Side-chain substitutions in a minibinder against a Thoeris anti-defense 2-like protein

A binding site that combines aromatic side chains with exposed backbone poses a twofold chemical problem: a partner has to cover nonpolar surface while replacing the hydrogen bonds that polar groups would otherwise make with water. The Thoeris anti-defense 2-like domain-containing protein from Schitoviridae presented such a site to a 63-residue minibinder.

Target sequence: MNVEMAAEGQFEYALIKLKANLAMSRRGWNGENQFVYYVPANEYPAQTGIAQLAFPSNAVPYEGYFALKNAQGKVSVWVPSTGDLLADDWYEFDMAAYFQEQTALPSP

Starting binder sequence: QSLYEIYLRFQKLQQKSRGLEVMQEMKRVYRQYKAEGELRKAAFVKLAFQLLFPPPYADFLEQ

Predicted structure:
């Protein structure tokens, strides 16, 4: 009964979708093709000098995080603002349509 | 829709495998598409990679 009670457009609804590996966006975001999504915990090779020194096994255990793909095409760790948490304009971002649009543009 | 299915396949693989193993498989697929002249599919694998892995790994496919 939990996810059925979340109001569409609210952050609670968006959070449920994010945990289900769906991308989410807000209608009020100004940039094109801005969306957030969940990246699960995993193990990656050390790529930075400090990481290579700290993890000589070349295995860096990353915790899960939410990623933001911004309008400039860059990905960063998403830290929701209070405005994001209180917003009512959340919607599921259409990843299939996004990938179709990008097939005509081979380089981001 | 087939390109999005490629993304979903790698996303699912990432949930079952260590990140390095998925990264190496995506590099293999990327290199194969480039060798076959399938430049659009290669660019799509690169886009999928940029979404699936943390930013420090963005150049992994070119190494």
């Amino acid at each position: 009964m939990n996810v059925e009670m979340a109001a569409e457009g609210q952050f609670e609804y968006a959070l449920i979708k994010l945990k289900a590996n769906l991308a989410m966006s807000r209608r009020g975001w100004n940039g094109e093709n801005q969306f957030v999504y969940y990246v699960p915990a995993n193990e990656y090779p050390a790529q930075t000098g400090i990481a290579q020194l700290a993890f000589p096994s070349n295995a860096v255990p990353y915790e899960g995080y939410f990623a933001l793909k911004n309008a400039q095409g860059k990905v960063s760790v998403w830290v929701p603002s209070t405005g994001d948490l209180l917003a009512d304009d959340w919607y599921e971002f259409d990843m299939a349509a996004y990938f179709q649009e990008q097939t005509a543009l081979p380089s981001p | 829709q087939s390109l999005y299915e490629i993304y979903l396949r790698f996303q699912k693989l990432q949930q079952k495998s260590r990140g390095l193993e998925v990264m190496q498989e995506m590099k293999r697929v990327y290199r194969q598409y480039k060798a076959e002249g399938e430049l659009r599919k290669a660019a799509f694998v690169k886009l999928a990679f940029q979404l699936l892995f943390p930013p420090p790994y963005a150049d992994f496919l070119e190494q």

In the starting model, the binder's first and third helices lay against a target helix bearing M95, Y98, F99 and T103. The beginning of the binder's second helix and its C-terminal loop met the target segment from N42 to Q47. All structures and effects described here came from computation, and none from experiment. Each variant was made from, and compared with, the working design, meaning the best binder up to that point.

1. The first variant combined Y4->V, G19->R and R40->Y. Binder Y4 had rested against target M95, A96 and F99, the G19 backbone had hydrogen-bonded to target N42 and E43, and R40 had bonded to the backbone of target T103. The variant ranked worse than the start and was set aside. It could not be placed reliably on the target, so its contacts were unknown. Lost aromatic surface and crowding at the former glycine were both possible causes.

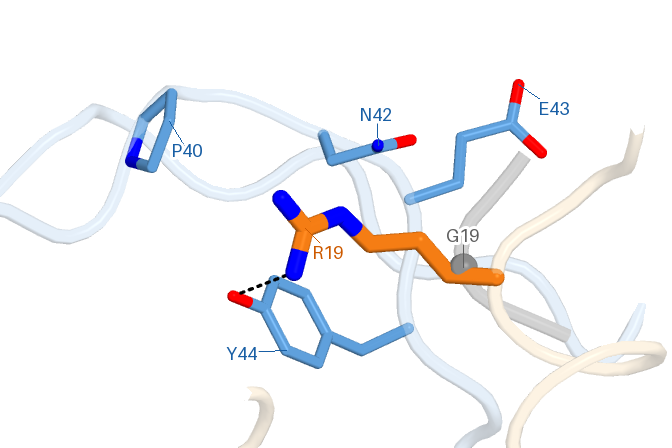
The G19->R site with target P40, N42, E43 and Y44, with the old residue in gray, the new in orange and the target's residues in blue. Only one of the repeated predictions is pictured each time, with dashes for its possible hydrogen bonds; a bond that most other predictions lack is treated as absent in the text.

2. L51->Y altered a leucine in the third helix that sat among target F35, Y37, K69 and F99, with its backbone hydrogen-bonded to Y37. The substitution was predicted to impair binding, and leucine was retained. No trustworthy model of the complex emerged, but the enclosed setting suggested that a longer, rigid ring with a polar tip fitted poorly.

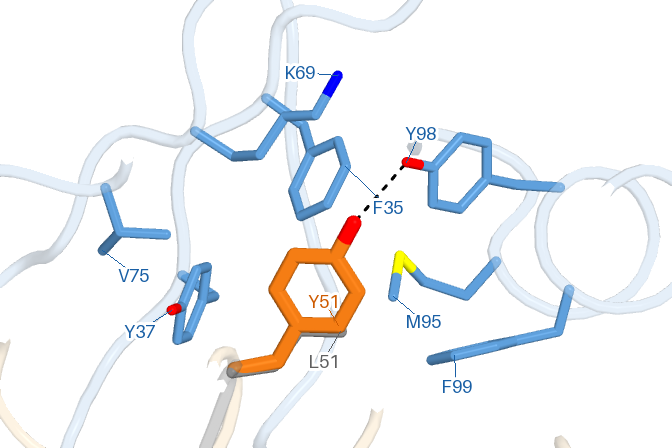
L51->Y among target residues including F35, Y37, K69 and F99.

3. L51->P, P54->E and Y57->P were made together. Binder L51 had occupied the same aromatic pocket, while in the C-terminal loop P54 had touched target Y44, and Y57 had covered target Y44, P45 and Q47 and bonded to the P45 backbone. The result was a predicted loss, leaving the working design unchanged. The bound arrangement was uncertain. Proline may have distorted the helix, or the loop may have lost its hold on the target.

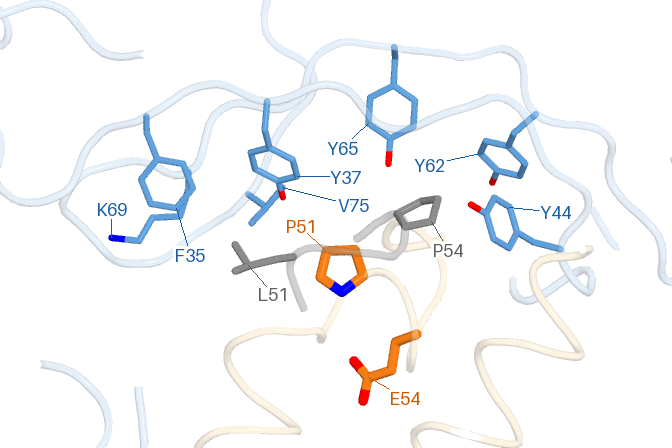
L51->P and P54->E, overlaid on the earlier design's pose, near target F35, Y37, Y44 and Y62.

4. S17->Y enlarged a residue in the loop after the first helix, whose backbone hydrogen-bonded to target N42. The ranking hardly moved, and serine stayed. Tyrosine made the same bond and no contact of its own, although binder M23 now reached target Y44. The position appeared to contribute through its main chain.

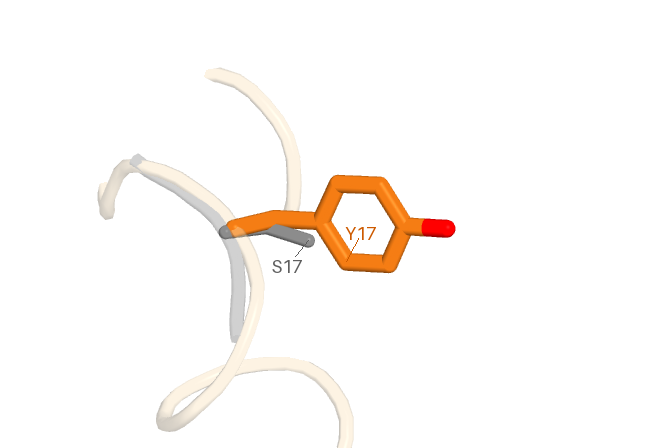
S17->Y, with no target residue near enough to be drawn.

5. This variant carried R40->S, F44->G and P56->E. In the third helix, R40 had touched target T103 and bonded to its backbone, and F44 had lain against target F99 and T103. Loop residue P56 had only grazed target Q47. The modelled interaction got stronger, and the variant became the working design. S40 and G44 made little contact, but binder A43 now met target T103, binder A48 met target F99, and E56 hydrogen-bonded to target Y62. Removing bulk may have let the helix settle closer, though the new bond could also have contributed.

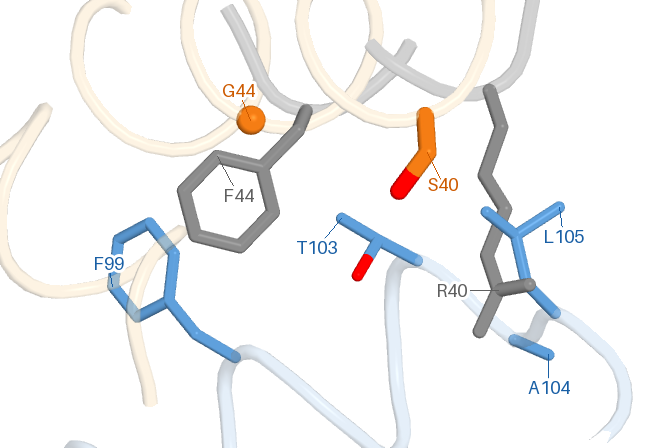
R40->S and F44->G beside target F99, T103, A104 and L105.

6. L20->V shortened a residue in the second helix that touched target P45 and shared a main-chain hydrogen bond with target E43. Predicted binding was essentially unchanged, and the substitution was not adopted. Valine preserved both interactions, suggesting that the smaller aliphatic group sufficed.

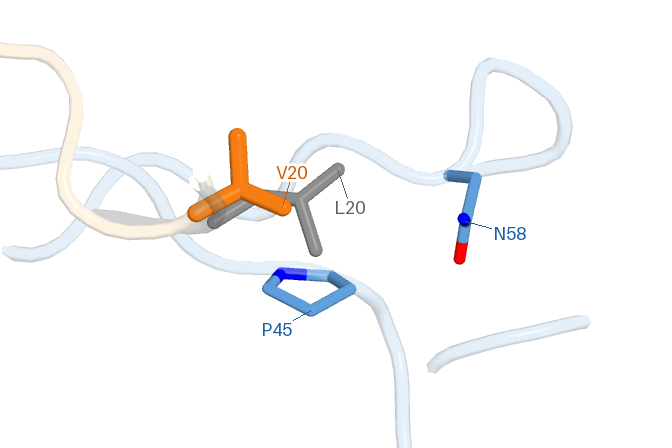
L20->V near target P45 and N58.

7. R18->N, G19->K and L47->K changed two regions of the binder. Loop residue R18 had formed a salt bridge with target E43, G19 had bonded to target N42 and E43, and L47, in the third helix, had nestled against target Y98, F99 and Q102. The variant ranked far worse and was dropped. Its position on the target could not be established. A lost ion pair, crowding at the glycine and a charge beside aromatic rings were all plausible costs.

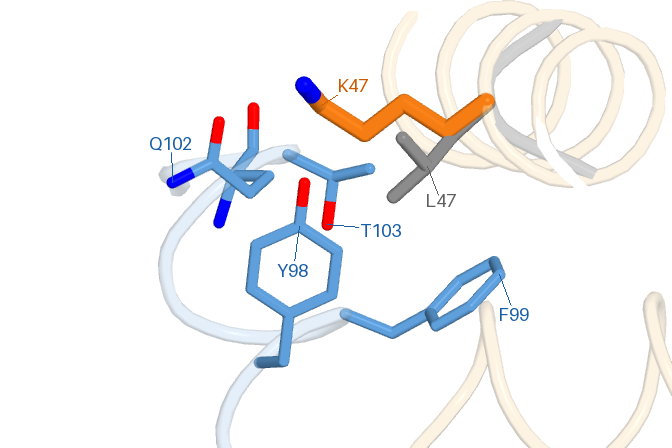
L47->K, superimposed on the earlier design's pose, with target Y98, F99, Q102 and T103.

8. S40->R returned arginine to a position where serine only brushed target T103 and L105. The variant ranked about level with the working design, which kept S40. Arginine bonded to the backbone of target T103 and leaned on target L105, to no evident benefit. The gain in variant 5 therefore probably owed more to the changes at binder positions 44 or 56.

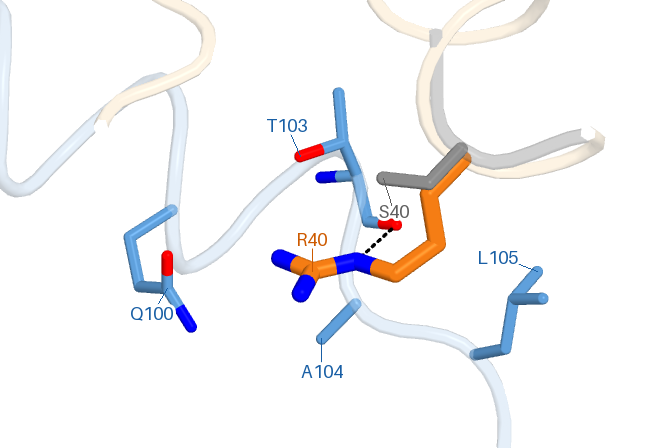
S40->R alongside target Q100, T103, A104 and L105.

9. Q15->Y, M23->F and L47->Y put an aromatic ring into each helix. Q15 had scarcely reached target N21, M23 had contacted target Y44 and P45, and L47 had met target Y98, F99 and Q102. Neither gain nor loss was predicted, and none was carried forward. Y15 bonded to target N21 and touched target P40, F23 kept the methionine's partners, and Y47 lost target Y98. Binder Q14 also lost its bond to target Y44, so added and forfeited contacts may have cancelled.

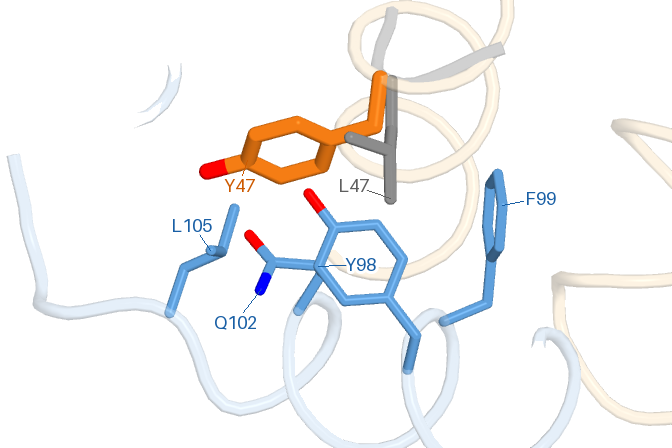
L47->Y with target Y98, F99, Q102 and L105.

10. Y4->M, L47->Q and P55->V came next. Binder Y4 and L47 had both contacted target F99 and its helical neighbours, whereas loop residue P55 had only skimmed target V75. This combination was predicted to bind worse and was discarded. The model was too uncertain to assign contacts. Poorer coverage of target F99 was a reasonable inference, but no single substitution could be blamed.

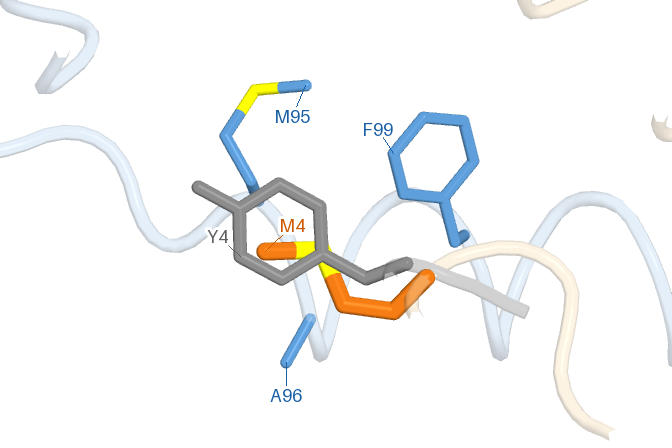
Y4->M facing target M95, A96 and F99.

11. L3->P replaced a leucine near the start of the first helix that touched target F99 and T103. A large predicted gain followed, and this became the working design. Proline kept only the contact with target T103. Binder Y7 gained target M95 and binder S40 bonded to the backbone of target T103, while binder Q11 lost its packing against target N21. Proline is well tolerated in a helix's first turn, and its compactness may have improved the seating of both helices, although these modest shifts did not fully explain so large an effect.

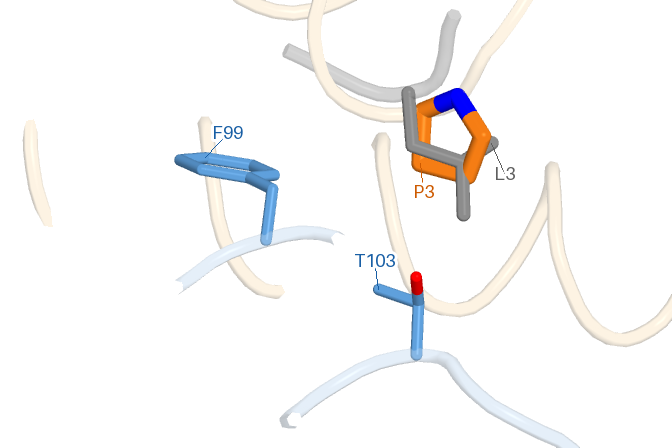
L3->P next to target F99 and T103.

12. F53->I exchanged a ring in the C-terminal loop, which lay against target Y44, for a branched aliphatic group. The substitution was predicted to improve binding and joined the working design. Isoleucine still touched target Y44, as binder M23 now did. Binder Q11 regained its packing against target N21, and binder A48 lost target F99. The smaller residue may have allowed a better fit around the target tyrosine.

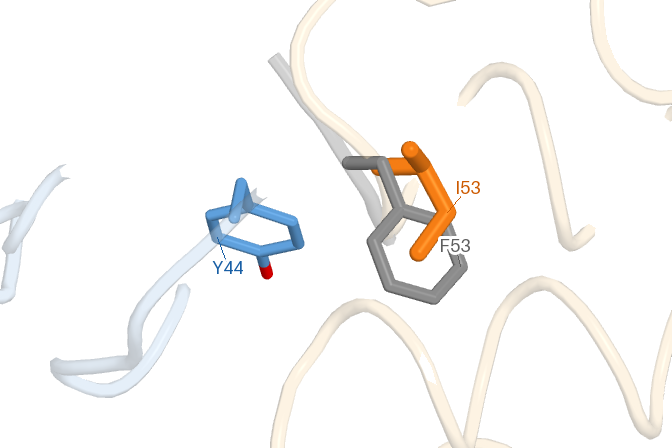
F53->I beside target Y44.

13. Q11->L, S40->R and L47->E were introduced together. Q11, in the first helix, had bonded to the backbone of target N21, and S40 to that of target T103, while L47 had covered target Y98, F99 and Q102. The modelled interaction got weaker, so the working design stood. L11 lost its hydrogen bond and binder I53 left target Y44, although R40 added a bond to target T103 and E47 bonded to target Y98. The new bonds may not have repaid those losses and the cost of partly dehydrating a carboxylate.

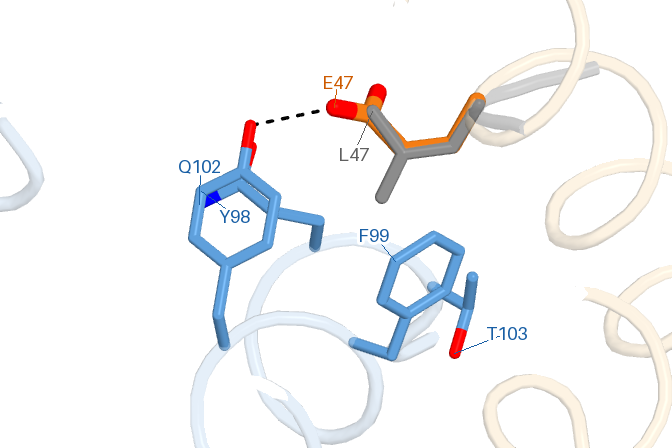
L47->E with target Y98, F99, Q102 and T103.

14. R18->S removed the loop arginine that lay along target E43 and formed a salt bridge with it. The ranking stayed much the same, and arginine was kept. Serine made only glancing contact with target N42 and E43. The ion pair apparently contributed little, as is common where water competes for surface charges.

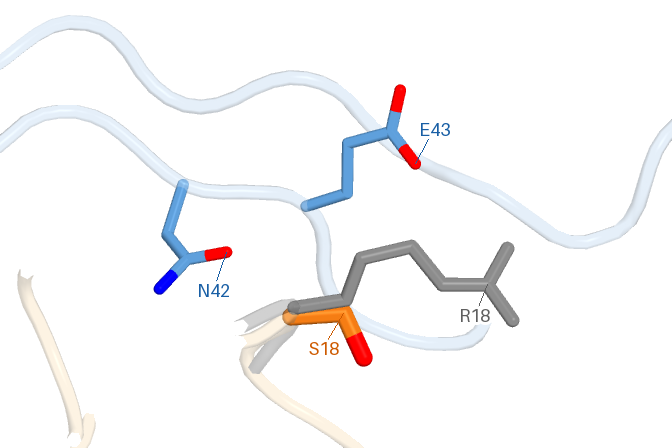
R18->S near target N42 and E43.

15. Q11->L, S40->F and L47->R again altered the residues that bonded to the backbones of target N21 and T103, along with the leucine against target Y98, F99 and Q102. The predicted loss was large, and the variant was rejected. L11 and F40 touched the target without those hydrogen bonds, while R47 kept the leucine's neighbours and bonded to target Y98 and Q102. Unpaired backbone groups and a partly buried charge could each have contributed.

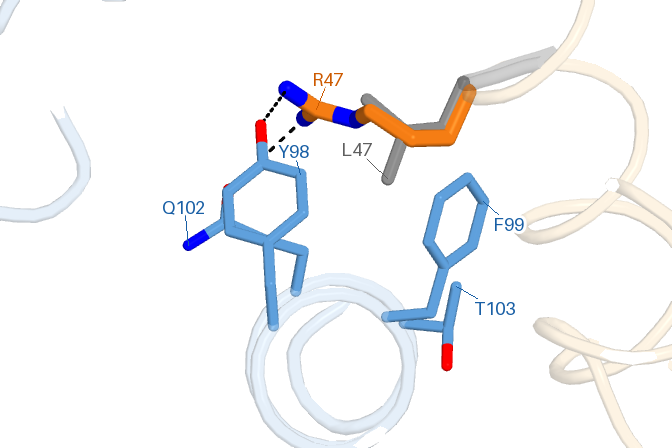
L47->R against target Y98, F99, Q102 and T103.

16. E56->L replaced the loop glutamate that hydrogen-bonded to target Y62. The variant was predicted to bind about equally well, and E56 remained. Leucine traded the bond for contact with target Q47, and binder Q11 lost its packing against target N21. The glutamate's bond thus seemed replaceable, which pointed toward F44->G in variant 5 without isolating it.

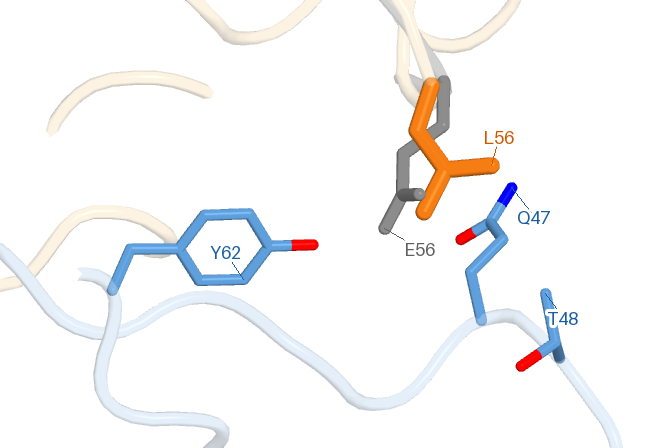
E56->L with target Q47, T48 and Y62.

17. Y4->L changed the tyrosine in the first helix that spanned target M95, A96 and F99. It ranked worse and was not kept. Leucine reached the same residues, and binder P3 even gained target F99, so the identity of the contacts did not explain the result. A broad, flat ring may simply have covered this surface more completely.

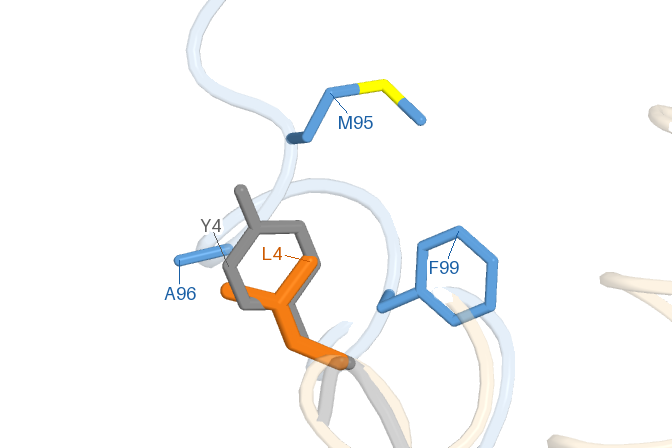
Y4->L opposite target M95, A96 and F99.

18. L47->K was made alone, at the leucine adjoining target Y98, F99 and Q102. The modelled interaction became weaker, and leucine stayed. Lysine retained those neighbours and added a hydrogen bond to target Y98, which suggested that dehydrating its charge cost more than the bond returned. This substitution probably accounted for part of the larger loss in variant 7.

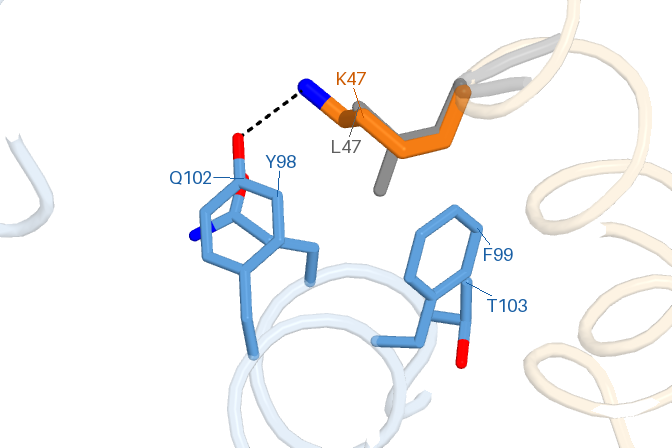
L47->K amid target Y98, F99, Q102 and T103.

19. S17->W placed tryptophan at the loop position whose backbone bonded to target N42. No appreciable change in binding was predicted, and serine was retained. The backbone bond persisted and the indole found no partner. As with tyrosine, the side chain probably pointed away from the target.

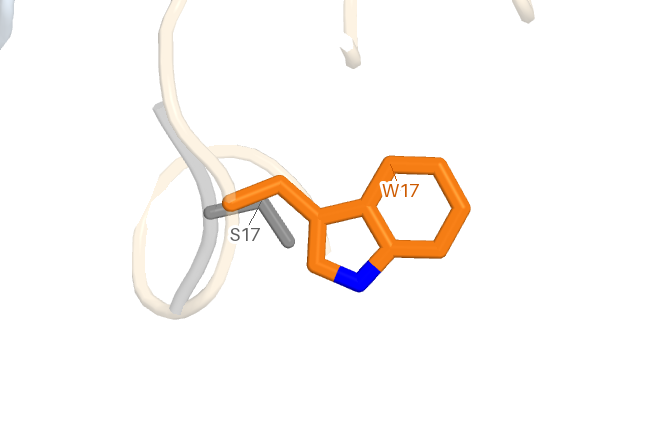
S17->W, with no target residue within drawing range.

The best design overall was variant 12, which carried L3->P, R40->S, F44->G, F53->I and P56->E. It ranked far better than the start, and its interface was predicted with confidence.

Final binder sequence: QSPYEIYLRFQKLQQKSRGLEVMQEMKRVYRQYKAEGELSKAAGVKLAFQLLIPPEYADFLEQ

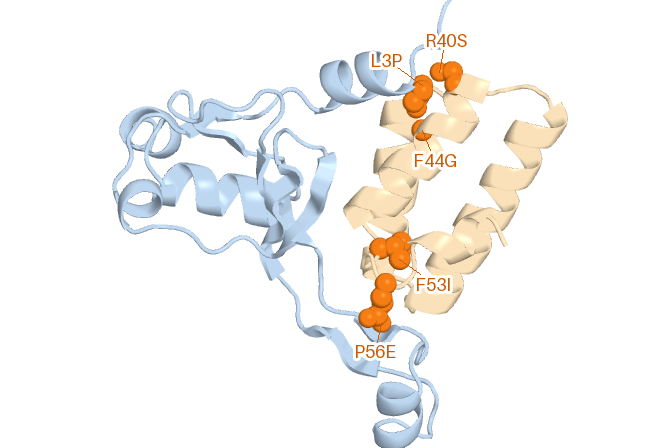
The final complex, with the target in pale blue, the binder in pale orange and the side chains that differ from the start as orange spheres.

Taken together, the predictions favored uncharged, well-fitted side chains around target F99. On the binder, that meant tyrosine over leucine at position 4, leucine over tyrosine at 51, and leucine at 47, with Y7 alongside. Charge at 47 was best avoided, since every variant carrying it ranked worse, even when new hydrogen bonds formed. Compact residues were favored nearby: proline at 3 and, less certainly, glycine at 44.

Around target Y44, the predictions preferred isoleucine to phenylalanine at binder position 53, in a contact surface shared with binder M23, P54 and Y57. The backbone of binder S17 and G19 secured the adjoining target strand. Variants that replaced G19, or P54 and Y57, ranked worse, though always with other substitutions present. Binder positions 17, 18, 20, 40 and 56 tolerated the single substitutions tried, and extra bulk at 17 or an extra hydrogen bond from arginine at 40 brought no predicted advantage.